# Designing a nanobody against ribosomal protein uS15

Arginine and lysine make complicated partners, because each carries a positive charge at the end of a greasy stalk. The site studied here, on small ribosomal subunit protein uS15 from Alphaproteobacteria, mixed many of these residues with nonpolar side chains across its helices and C-terminal tail. A binder had to accommodate both kinds of chemistry in a small space.

Target sequence: MSVTKERKSELIKEYKTTEQDNGGSAASQVAVLTERIRNLTEHMKNNHKDLHSRRGLTQMVNRRKKLLAYIKKNSVSEYEELIKKLGLRK

Starting nanobody, a 123-residue VHH: QVKLEESGGGSVQAGGSLRLSCAASGHTFSIYSMGWFRQVPGKEREGVARIGLFLDEIWYADSVRDRFTISQDNAKNTVYLQMNSLKLEDTAIYYCTLYDILSVEDDEEPLVWGQGTQVTVSS

Predicted structure:
Amino acid sequence: MSVTKERKSELIKEYKTTEQDNGGSAASQVAVLTERIRNLTEHMKNNHKDLHSRRGLTQMVNRRKKLLAYIKKNSVSEYEELIKKLGLRK
Amino acid sequence: QVKLEESGGGSVQAGGSLRLSCAASGHTFSIYSMGWFRQVPGKEREGVARIGLFLDEIWYADSVRDRFTISQDNAKNTVYLQMNSLKLEDTAIYYCTLYDILSVEDDEEPLVWGQGTQVTVSS
């Protein structure tokens, strides 16, 4: 949540793996999930009582881990470049 | 930086119970998970239990399942480890741990460790 349609399109364009990738690739999904996670984390700094948001965050973080594990299994170099570009901590 | 302070360790006869406590202070993370490791002298540290204070996810090592219970008090940033039916092999230094749940890989390595509290089980 809290990722606009325009922002999503920007992330898909920036992180697509081919020119034909319209947002279905694992890398594009990780980029969108990362933005959603960051937005929800900022929301929760001021709304720490929101249990629905807490569970949603867990689901997105776990989804991102699975997608990143898939990317790493296929190409360690692509995985390393992606996490560096997104500023993610191992 | 986050500080973890353990308490509740001590000596007990086999079959007895102990309750460990760990209070987290000074943390700047909005979300994290906490747990317990133990170390028998001369052996590597091993995970015992983990709970996401924020996420309500609980894990136990097979060796302690059904005997140990991890719980939390979010109002006090405190996790507990209730240890029942203690065995001689449970003798170890028990460490409170804290993890960064935003890590992109499986977070098997704790970010913060407590100083440890000794648990000694005697026959």
């Amino acid at each position: 949540m809290s990722v606009t349609k325009e922002r999503k399109s920007e992330l898909i364009k920036e992180y697509k793996t081919t020119e034909q990738d319209n947002g279905g690739s694992a890398a594009s999904q990780v980029a969108v999930l990362t933005e959603r996670i960051r937005n929800l984390t900022e929301h929760m700094k001021n709304n720490h009582k929101d249990l629905h948001s807490r569970r949603g965050l867990t689901q997105m973080v776990n989804r991102r881990k699975k997608l990143l594990a898939y990317i790493k299994k296929n190409s360690v170099s692509e995985y390393e470049e992606l996490i560096k570009k997104l500023g993610l901590r191992k | 930086q986050v500080k973890l302070e353990e308490s509740g360790g001590g000596s007990v006869q086999a079959g007895g119970s102990l309750r460990l406590s760990c209070a987290a202070s000074g943390h700047t993370f909005s979300i994290y998970s906490m747990g317990w490791f133990r170390q028998v002298p001369g052996k590597e540290r091993e995970g015992v239990a983990r709970i996401g204070l924020f996420l309500d996810e609980i894990w136990y090592a097979d060796s302690v399942r059904d005997r140990f219970t991890i719980s939390q008090d979010n109002a006090k940033n405190t996790v507990y480890l209730q240890m029942n039916s203690l065995k001689l092999e449970d003798t170890a230094i028990y460490y409170c741990t804290l993890y960064d749940i935003l890590s992109v890989e499986d977070d098997e390595e704790p970010l913060v460790w407590g100083q440890g509290t000794q648990v000694t089980v005697s026959s």

All structures and binding outcomes here came from computation, and none was measured. Numbering runs sequentially along each chain, without an antibody numbering scheme. Each design was made from the best one so far, the incumbent, and compared with it.

## Design 1: I31P

Binder I31, in CDR1, rested against target L57. The way I see it, I31P was a loss for predicted binding. The variant could not be placed reliably on the target. Proline restricts the backbone and removes its amide hydrogen, which may have disturbed this loop.

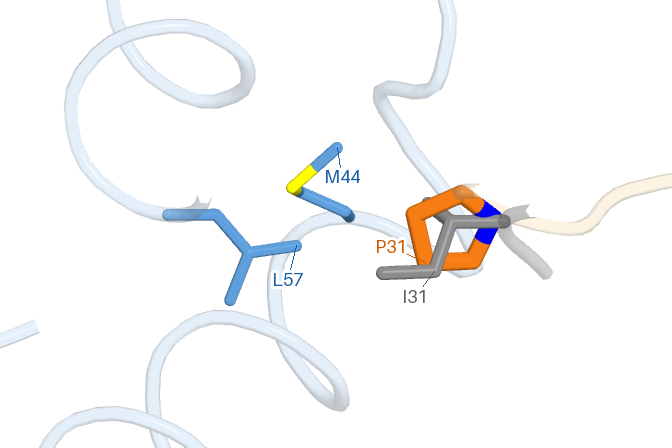
I31P near target M44 and L57, with the old side chain in gray, the new one in orange and target residues in blue. Throughout, dashed lines are the polar contacts of just the one model drawn; some don't hold up in repeat predictions, and the text doesn't count them.

## Design 2: S30Q, S103Y and E105W

S30 in CDR1 grazed target K45, and S103 in CDR3 grazed target K65, R89 and K90. E105, also in CDR3, formed a salt bridge with target K72, hydrogen-bonded to Y79 and lay against Y79 and K90.

The computed binding call for the trio was a loss. No dependable pose emerged. Removing the salt bridge or adding bulky rings could have been responsible, but the effects were inseparable.

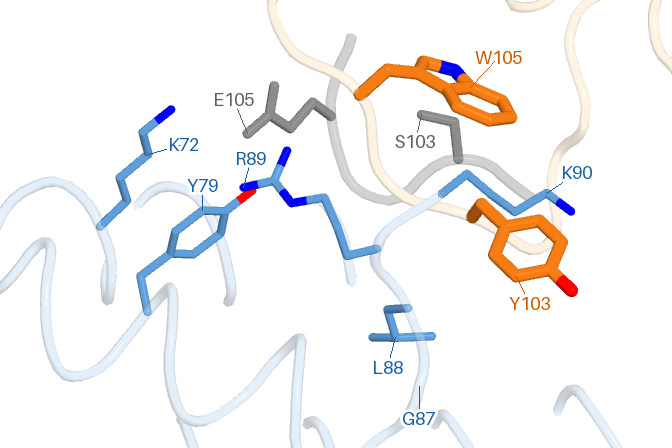
S103Y and E105W beside target K72, Y79, R89 and K90.

## Design 3: F54P, L55I and D100E

In CDR2, F54 contacted target M44 and R54, while L55 touched target T58. D100 in CDR3 formed a salt bridge with target R89.

This variant was predicted to bind less avidly than the incumbent. Its position on the target was uncertain. It had lost an aromatic ring, altered a side chain's branching and lengthened an acid, and none could be blamed alone.

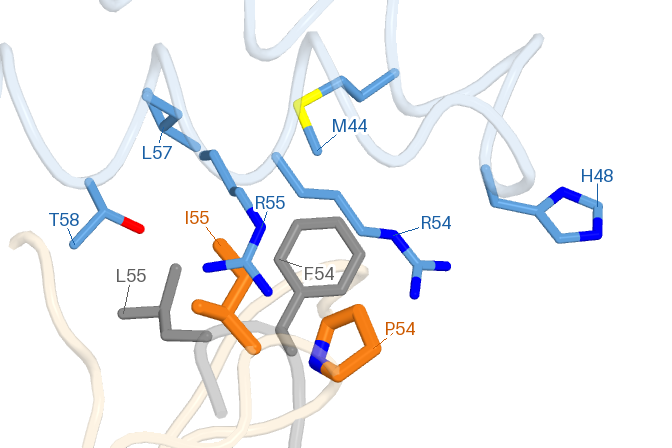
F54P and L55I, laid onto the earlier pose, near target M44, R54, L57 and T58.

## Design 4: D100K

This mutation reversed the charge of the aspartate paired with target R89. For modelled binding, D100K was harmful. No credible complex resulted, probably because lysine replaced an attraction to the arginine with a repulsion.

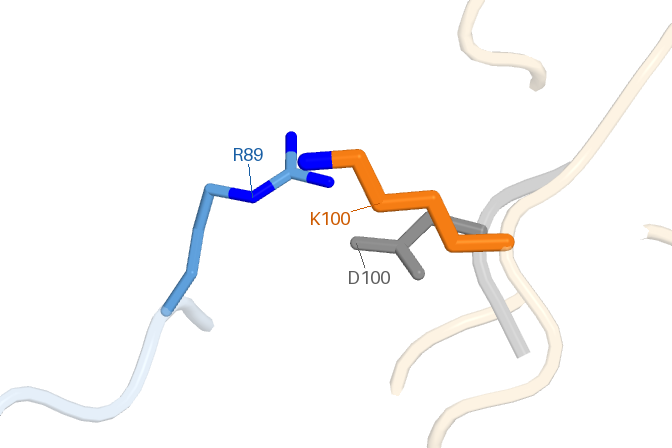
D100K, laid onto the earlier pose, beside target R89.

## Design 5: D100Q

Here the partner of target R89 became a neutral, somewhat longer amide. I read D100Q as a loss for predicted binding. Again the pose was unresolved. Avoiding repulsion was apparently insufficient, suggesting that aspartate's charge, its length or both mattered.

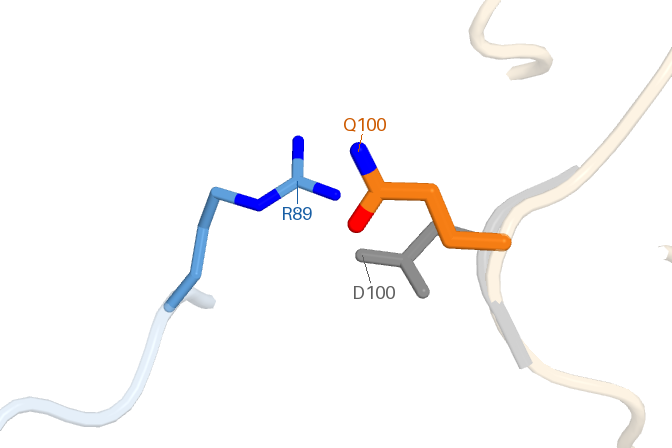
D100Q, laid onto the earlier pose, beside target R89.

## Design 6: E105F

Phenylalanine replaced the glutamate that engaged target K72, Y79 and K90. The modelled binding call for E105F was a loss. The variant had no trustworthy pose. A phenyl ring offers nonpolar surface, but it could reproduce neither the salt bridge to K72 nor the hydrogen bond to Y79.

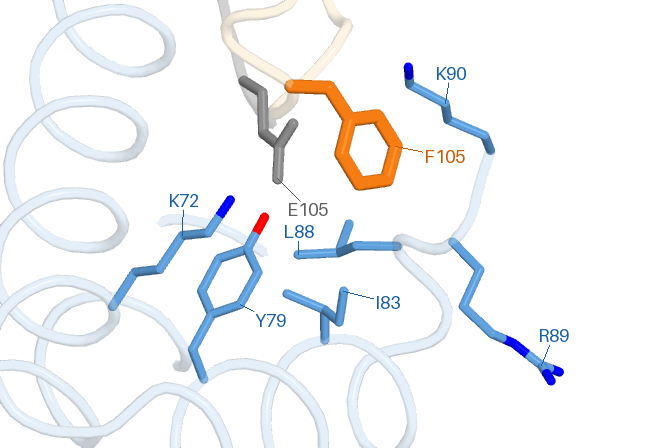
E105F among target K72, Y79, I83 and K90.

## Design 7: E108G

E108 in CDR3 had no persistent contact with the target. The E108G variant was predicted to bind more avidly, and it became the incumbent.

G108 only brushed target K90, but the pose shifted. A backbone hydrogen bond to target R64 passed from binder L102 to I101. New backbone-to-backbone hydrogen bonds joined L102 to target R89 and binder E109 to target K90. Glycine's flexibility plausibly let CDR3 settle along the target's tail, improving its neighbors' contacts.

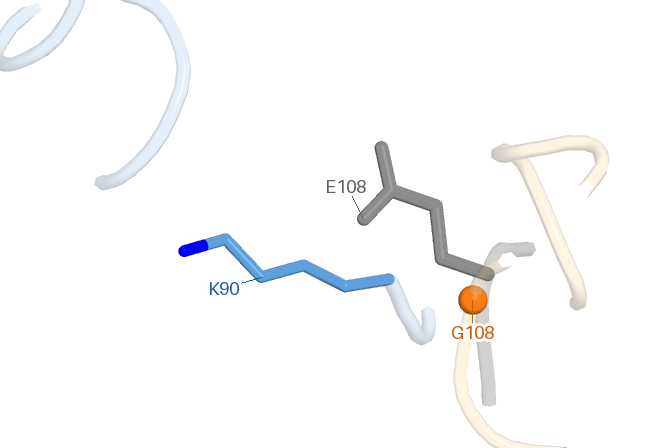
E108G near target K90, with the old binder laid onto the new pose.

## Design 8: Y32N, F54L and E105D

Y32 in CDR1 had no stable target contact, while F54 now lay against target R54, L57 and T58. E105 still bonded to target K72 and Y79 and touched K90.

For predicted binding, the combination was harmful. N32 skimmed target V61, L54 kept only L57, and D105 made faint contact with Y79 and K90, without glutamate's polar bonds. Every side chain had shrunk, so lost reach was a reasonable explanation for the set.

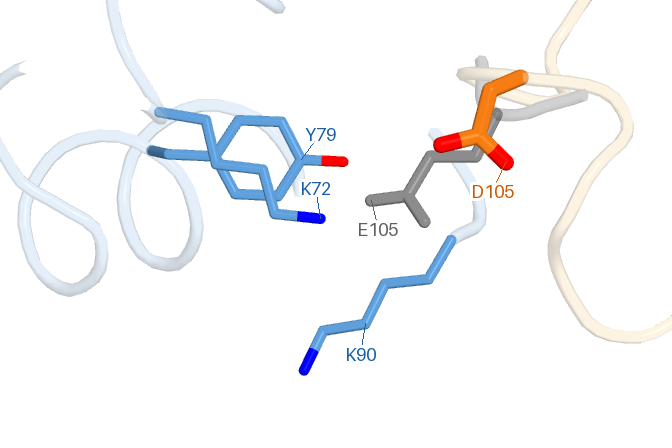
E105D near target K72, Y79 and K90.

## Design 9: L102D

L102 in CDR3 held target R89 through a backbone-to-backbone hydrogen bond. As I see it, L102D was a gain for predicted binding, and it joined E108G in the incumbent.

D102 kept that bond, formed salt bridges with target R38 and R64, and nestled against L88. Neighboring binder I101 gained contact with target L57 and V61. Leucine had apparently left nearby positive charge unanswered, and a carboxylate could pair with it.

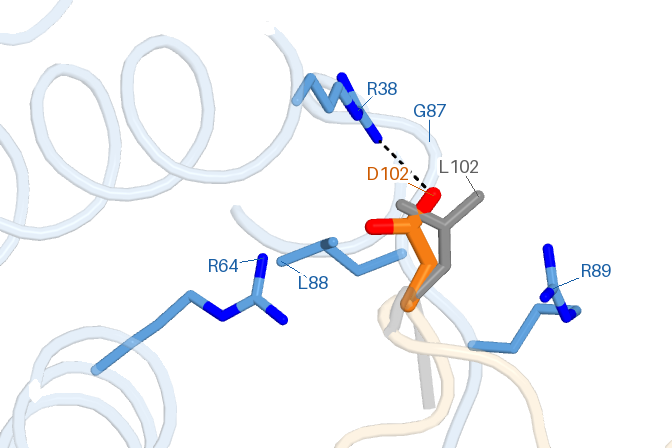
L102D among target R38, R64, L88 and R89.

## Design 10: L53Y

L53 in CDR2 made only glancing contact with target R54. The computed binding call for L53Y was a loss. Tyrosine engaged R54 no better, and binder L111 in CDR3 lost its contact with target R89. The local contacts did not explain the result.

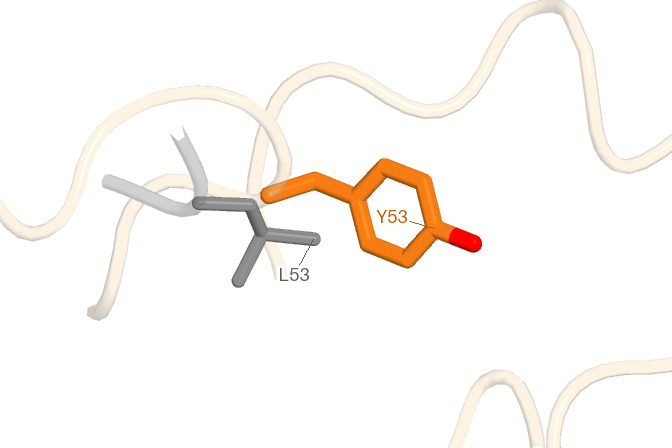
L53Y, with no target residue close enough to be drawn.

## Design 11: I101Y, S103E and D106Y

In CDR3, I101 sat against target I37, L57 and V61, with its backbone hydrogen-bonded to R64. S103 brushed target R89, and D106 formed a salt bridge with target K65.

The variant was expected to bind less avidly than the incumbent. Y101 lost I37 but kept the rest, E103 made only weak contacts, and Y106 leaned on K65 without a charge pair. CDR1 gained contacts with target R54, T58 and N62. However, the links from binder F54 to target L57, D102 to R64 and E109 to K90 disappeared. Together, the mutations seemed to have unsettled the fit of CDR3.

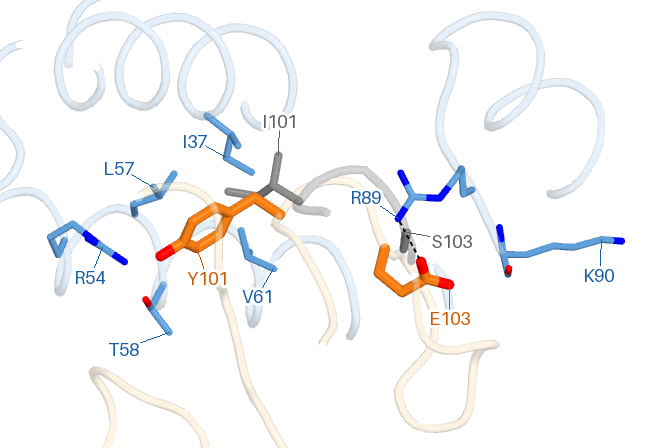
I101Y and S103E near target I37, L57, V61 and R89.

## Design 12: Y32N

In this incumbent, Y32 rested against target V61. For modelled binding, Y32N alone was harmful. Asparagine scarcely reached V61, and although binder F54 gained target T58, L111 lost target R89. The small polar amide was probably a poor substitute for a ring covering a valine.

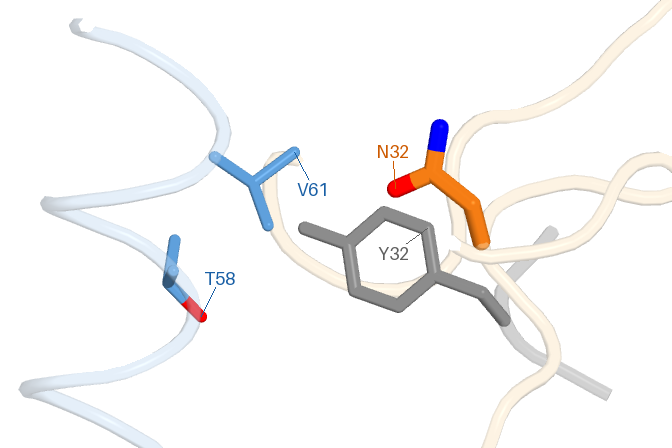
Y32N beside target T58 and V61.

## Design 13: E105D

This mutation shortened the acid bonded to target K72 and Y79 by one methylene. To my eye, E105D was a loss for predicted binding. Aspartate merely grazed those residues, R89 and K90, and binder D102 lost its salt bridge to target R64. Since the charge was unchanged, glutamate's reach appeared to matter.

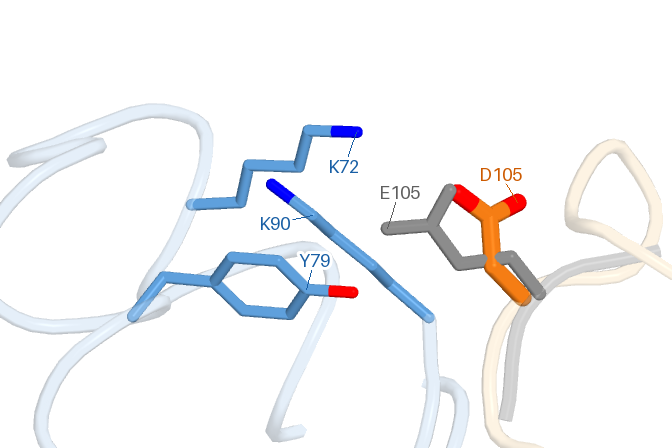
E105D beside target K72, Y79 and K90.

## Design 14: S103W

S103 touched target R89 only lightly. The predicted binding call for S103W was a loss. Despite its size, tryptophan only skimmed target R64, K65 and R89, while the bridge from binder D102 to R64 disappeared. The ring apparently found no pocket to fill.

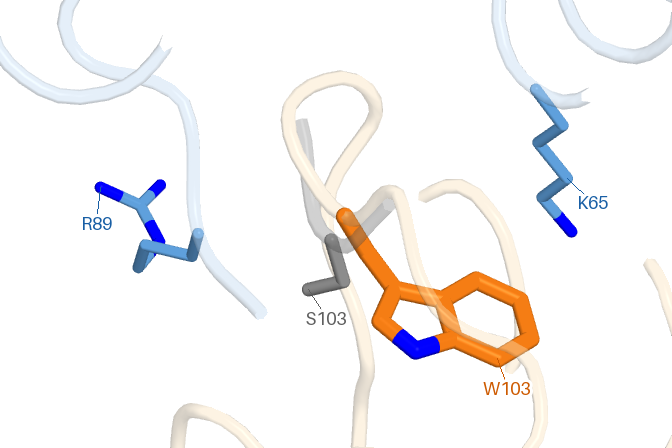
S103W near target K65 and R89.

## Design 15: E105Y

Tyrosine replaced the glutamate that bonded to target K72 and Y79 and touched K90. In the model, the E105Y variant was likely to bind less avidly than the incumbent. Only the K90 contact survived. Together with the phenylalanine and aspartate results, this suggested that the position needed both negative charge and length.

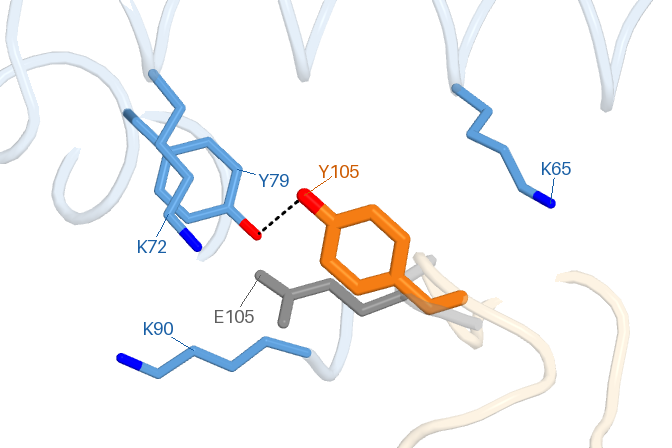
E105Y among target K65, K72, Y79 and K90.

## Design 16: D102E

D102 bridged to target R38 and R64, touched L88 and shared a backbone hydrogen bond with R89. For predicted binding, D102E was essentially inconsequential, and aspartate stayed.

Glutamate retained all of these except the R64 bridge. Elsewhere, binder I31 gained target M44, while F54 lost target L57 and L111 lost target R89. Either acid could reach R38, which suggested that this pairing mattered more than the one with R64.

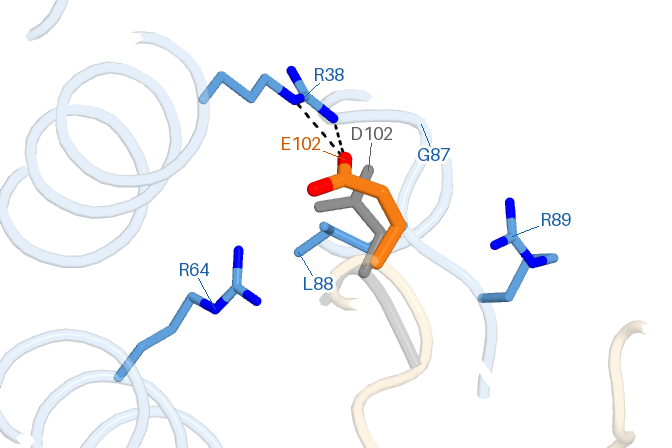
D102E among target R38, R64, L88 and R89.

## Design 17: I101S

I101 covered target I37, L57 and V61 while its backbone bonded to R64. I read I101S as a large loss for predicted binding. No reliable pose was found. Serine could in principle make the same backbone bond, so the likelier cause was the removal of hydrocarbon from a nonpolar patch.

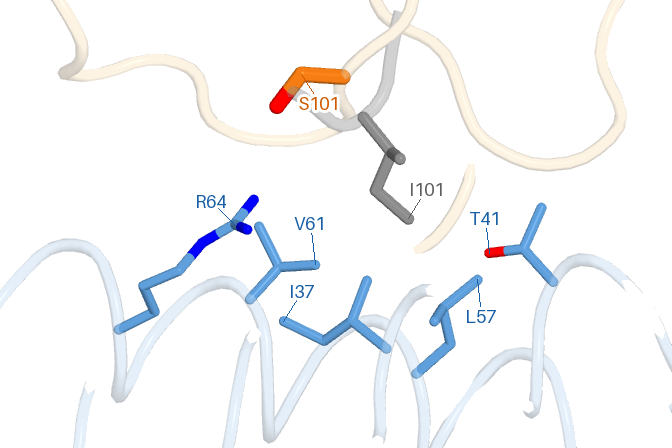
I101S, laid onto the earlier pose, near target I37, L57, V61 and R64.

## Design 18: D100E

This mutation, now made alone, lengthened the acid paired with target R89. The computed binding call for D100E was a large loss.

The salt bridge survived, but binder E109 lost its backbone bond to target K90, and L111 lost contact with R89. The extra methylene may have preserved the charge pair at the expense of the surrounding loop's alignment. A chemically conservative mutation can still be geometrically disruptive.

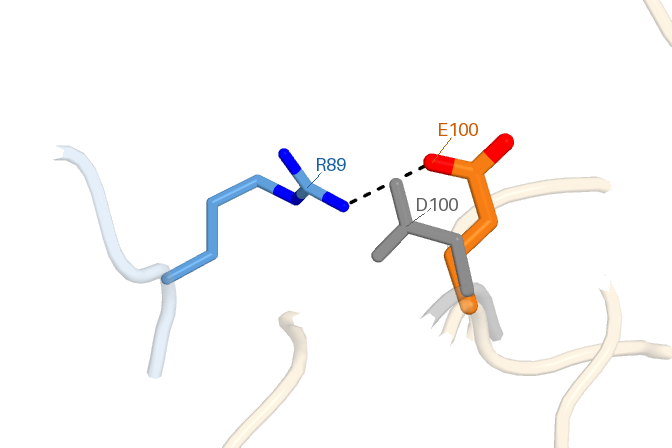
D100E beside target R89.

## Design 19: I31F, I101P and V104I

I31 no longer had a steady target contact, and I101 covered target I37, L57 and V61. V104 in CDR3 touched target L68 and L88 and shared a backbone hydrogen bond with R89.

This variant was predicted to bind more avidly, and it became the incumbent. F31 lay across target T41, M44 and K45. P101 exchanged V61 for T41 while keeping I37, L57 and the backbone bond to R64. I104 kept valine's contacts and also reached target Y79 and I83.

Elsewhere, binder L53 met target L57, E57 formed a salt bridge with target K65, and S103 hydrogen-bonded to target R89. Binder F54 lost target L57, and D102 lost its R64 bridge. Fuller nonpolar coverage plausibly explained the gain, although no single mutation could be credited.

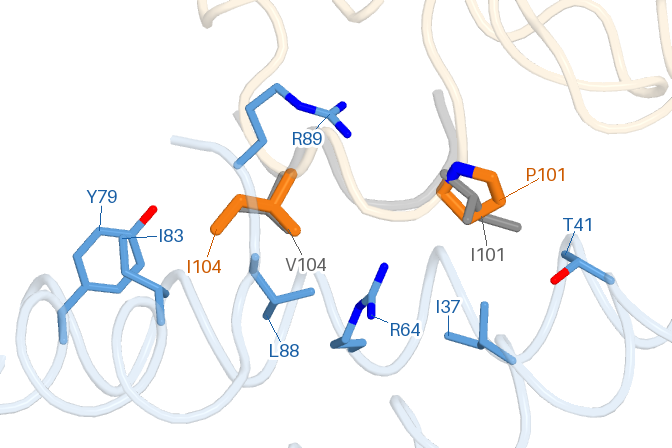
V104I and I101P among target I37, T41, Y79, I83 and L88.

## The resulting nanobody

The best design overall carried I31F, I101P, L102D, V104I and E108G. Its predicted binding was far better than that of the starting nanobody, and its interface was modelled with confidence.

Final sequence: QVKLEESGGGSVQAGGSLRLSCAASGHTFSFYSMGWFRQVPGKEREGVARIGLFLDEIWYADSVRDRFTISQDNAKNTVYLQMNSLKLEDTAIYYCTLYDPDSIEDDGEPLVWGQGTQVTVSS

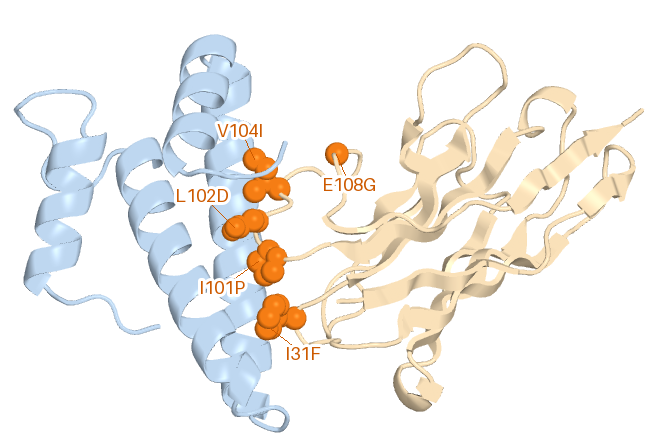
The whole final complex, with the target in pale blue, the binder in pale orange and side chains that differ from the start as orange spheres.

## What this target wants from a binder

The predictions favored a CDR3 whose backbone paired with the target's tail, through binder positions 102 and 104 to R89 and 109 to K90. Glycine at 108 appeared to help that arrangement.

They also favored well-placed acids: aspartate at binder position 100 for target R89, either acid at 102 for R38, and glutamate at 105 for K72 and Y79. Binder E57 and D106 paired with target K65, though neither was tested alone.

Between the charges, the favored side chains were nonpolar. Isoleucine or proline at binder position 101 covered target I37 and L57, and valine or isoleucine at 104 met L68 and L88. In CDR1, tyrosine was preferred to asparagine at 32, and phenylalanine at 31 covered target T41, M44 and K45. Support for F31, P101 and I104 came only as a group.

The predictions argued against removing the charge or changing the length at binder positions 100 and 105. They also disfavored serine at 101, proline at 31, and large rings at 53 and 103.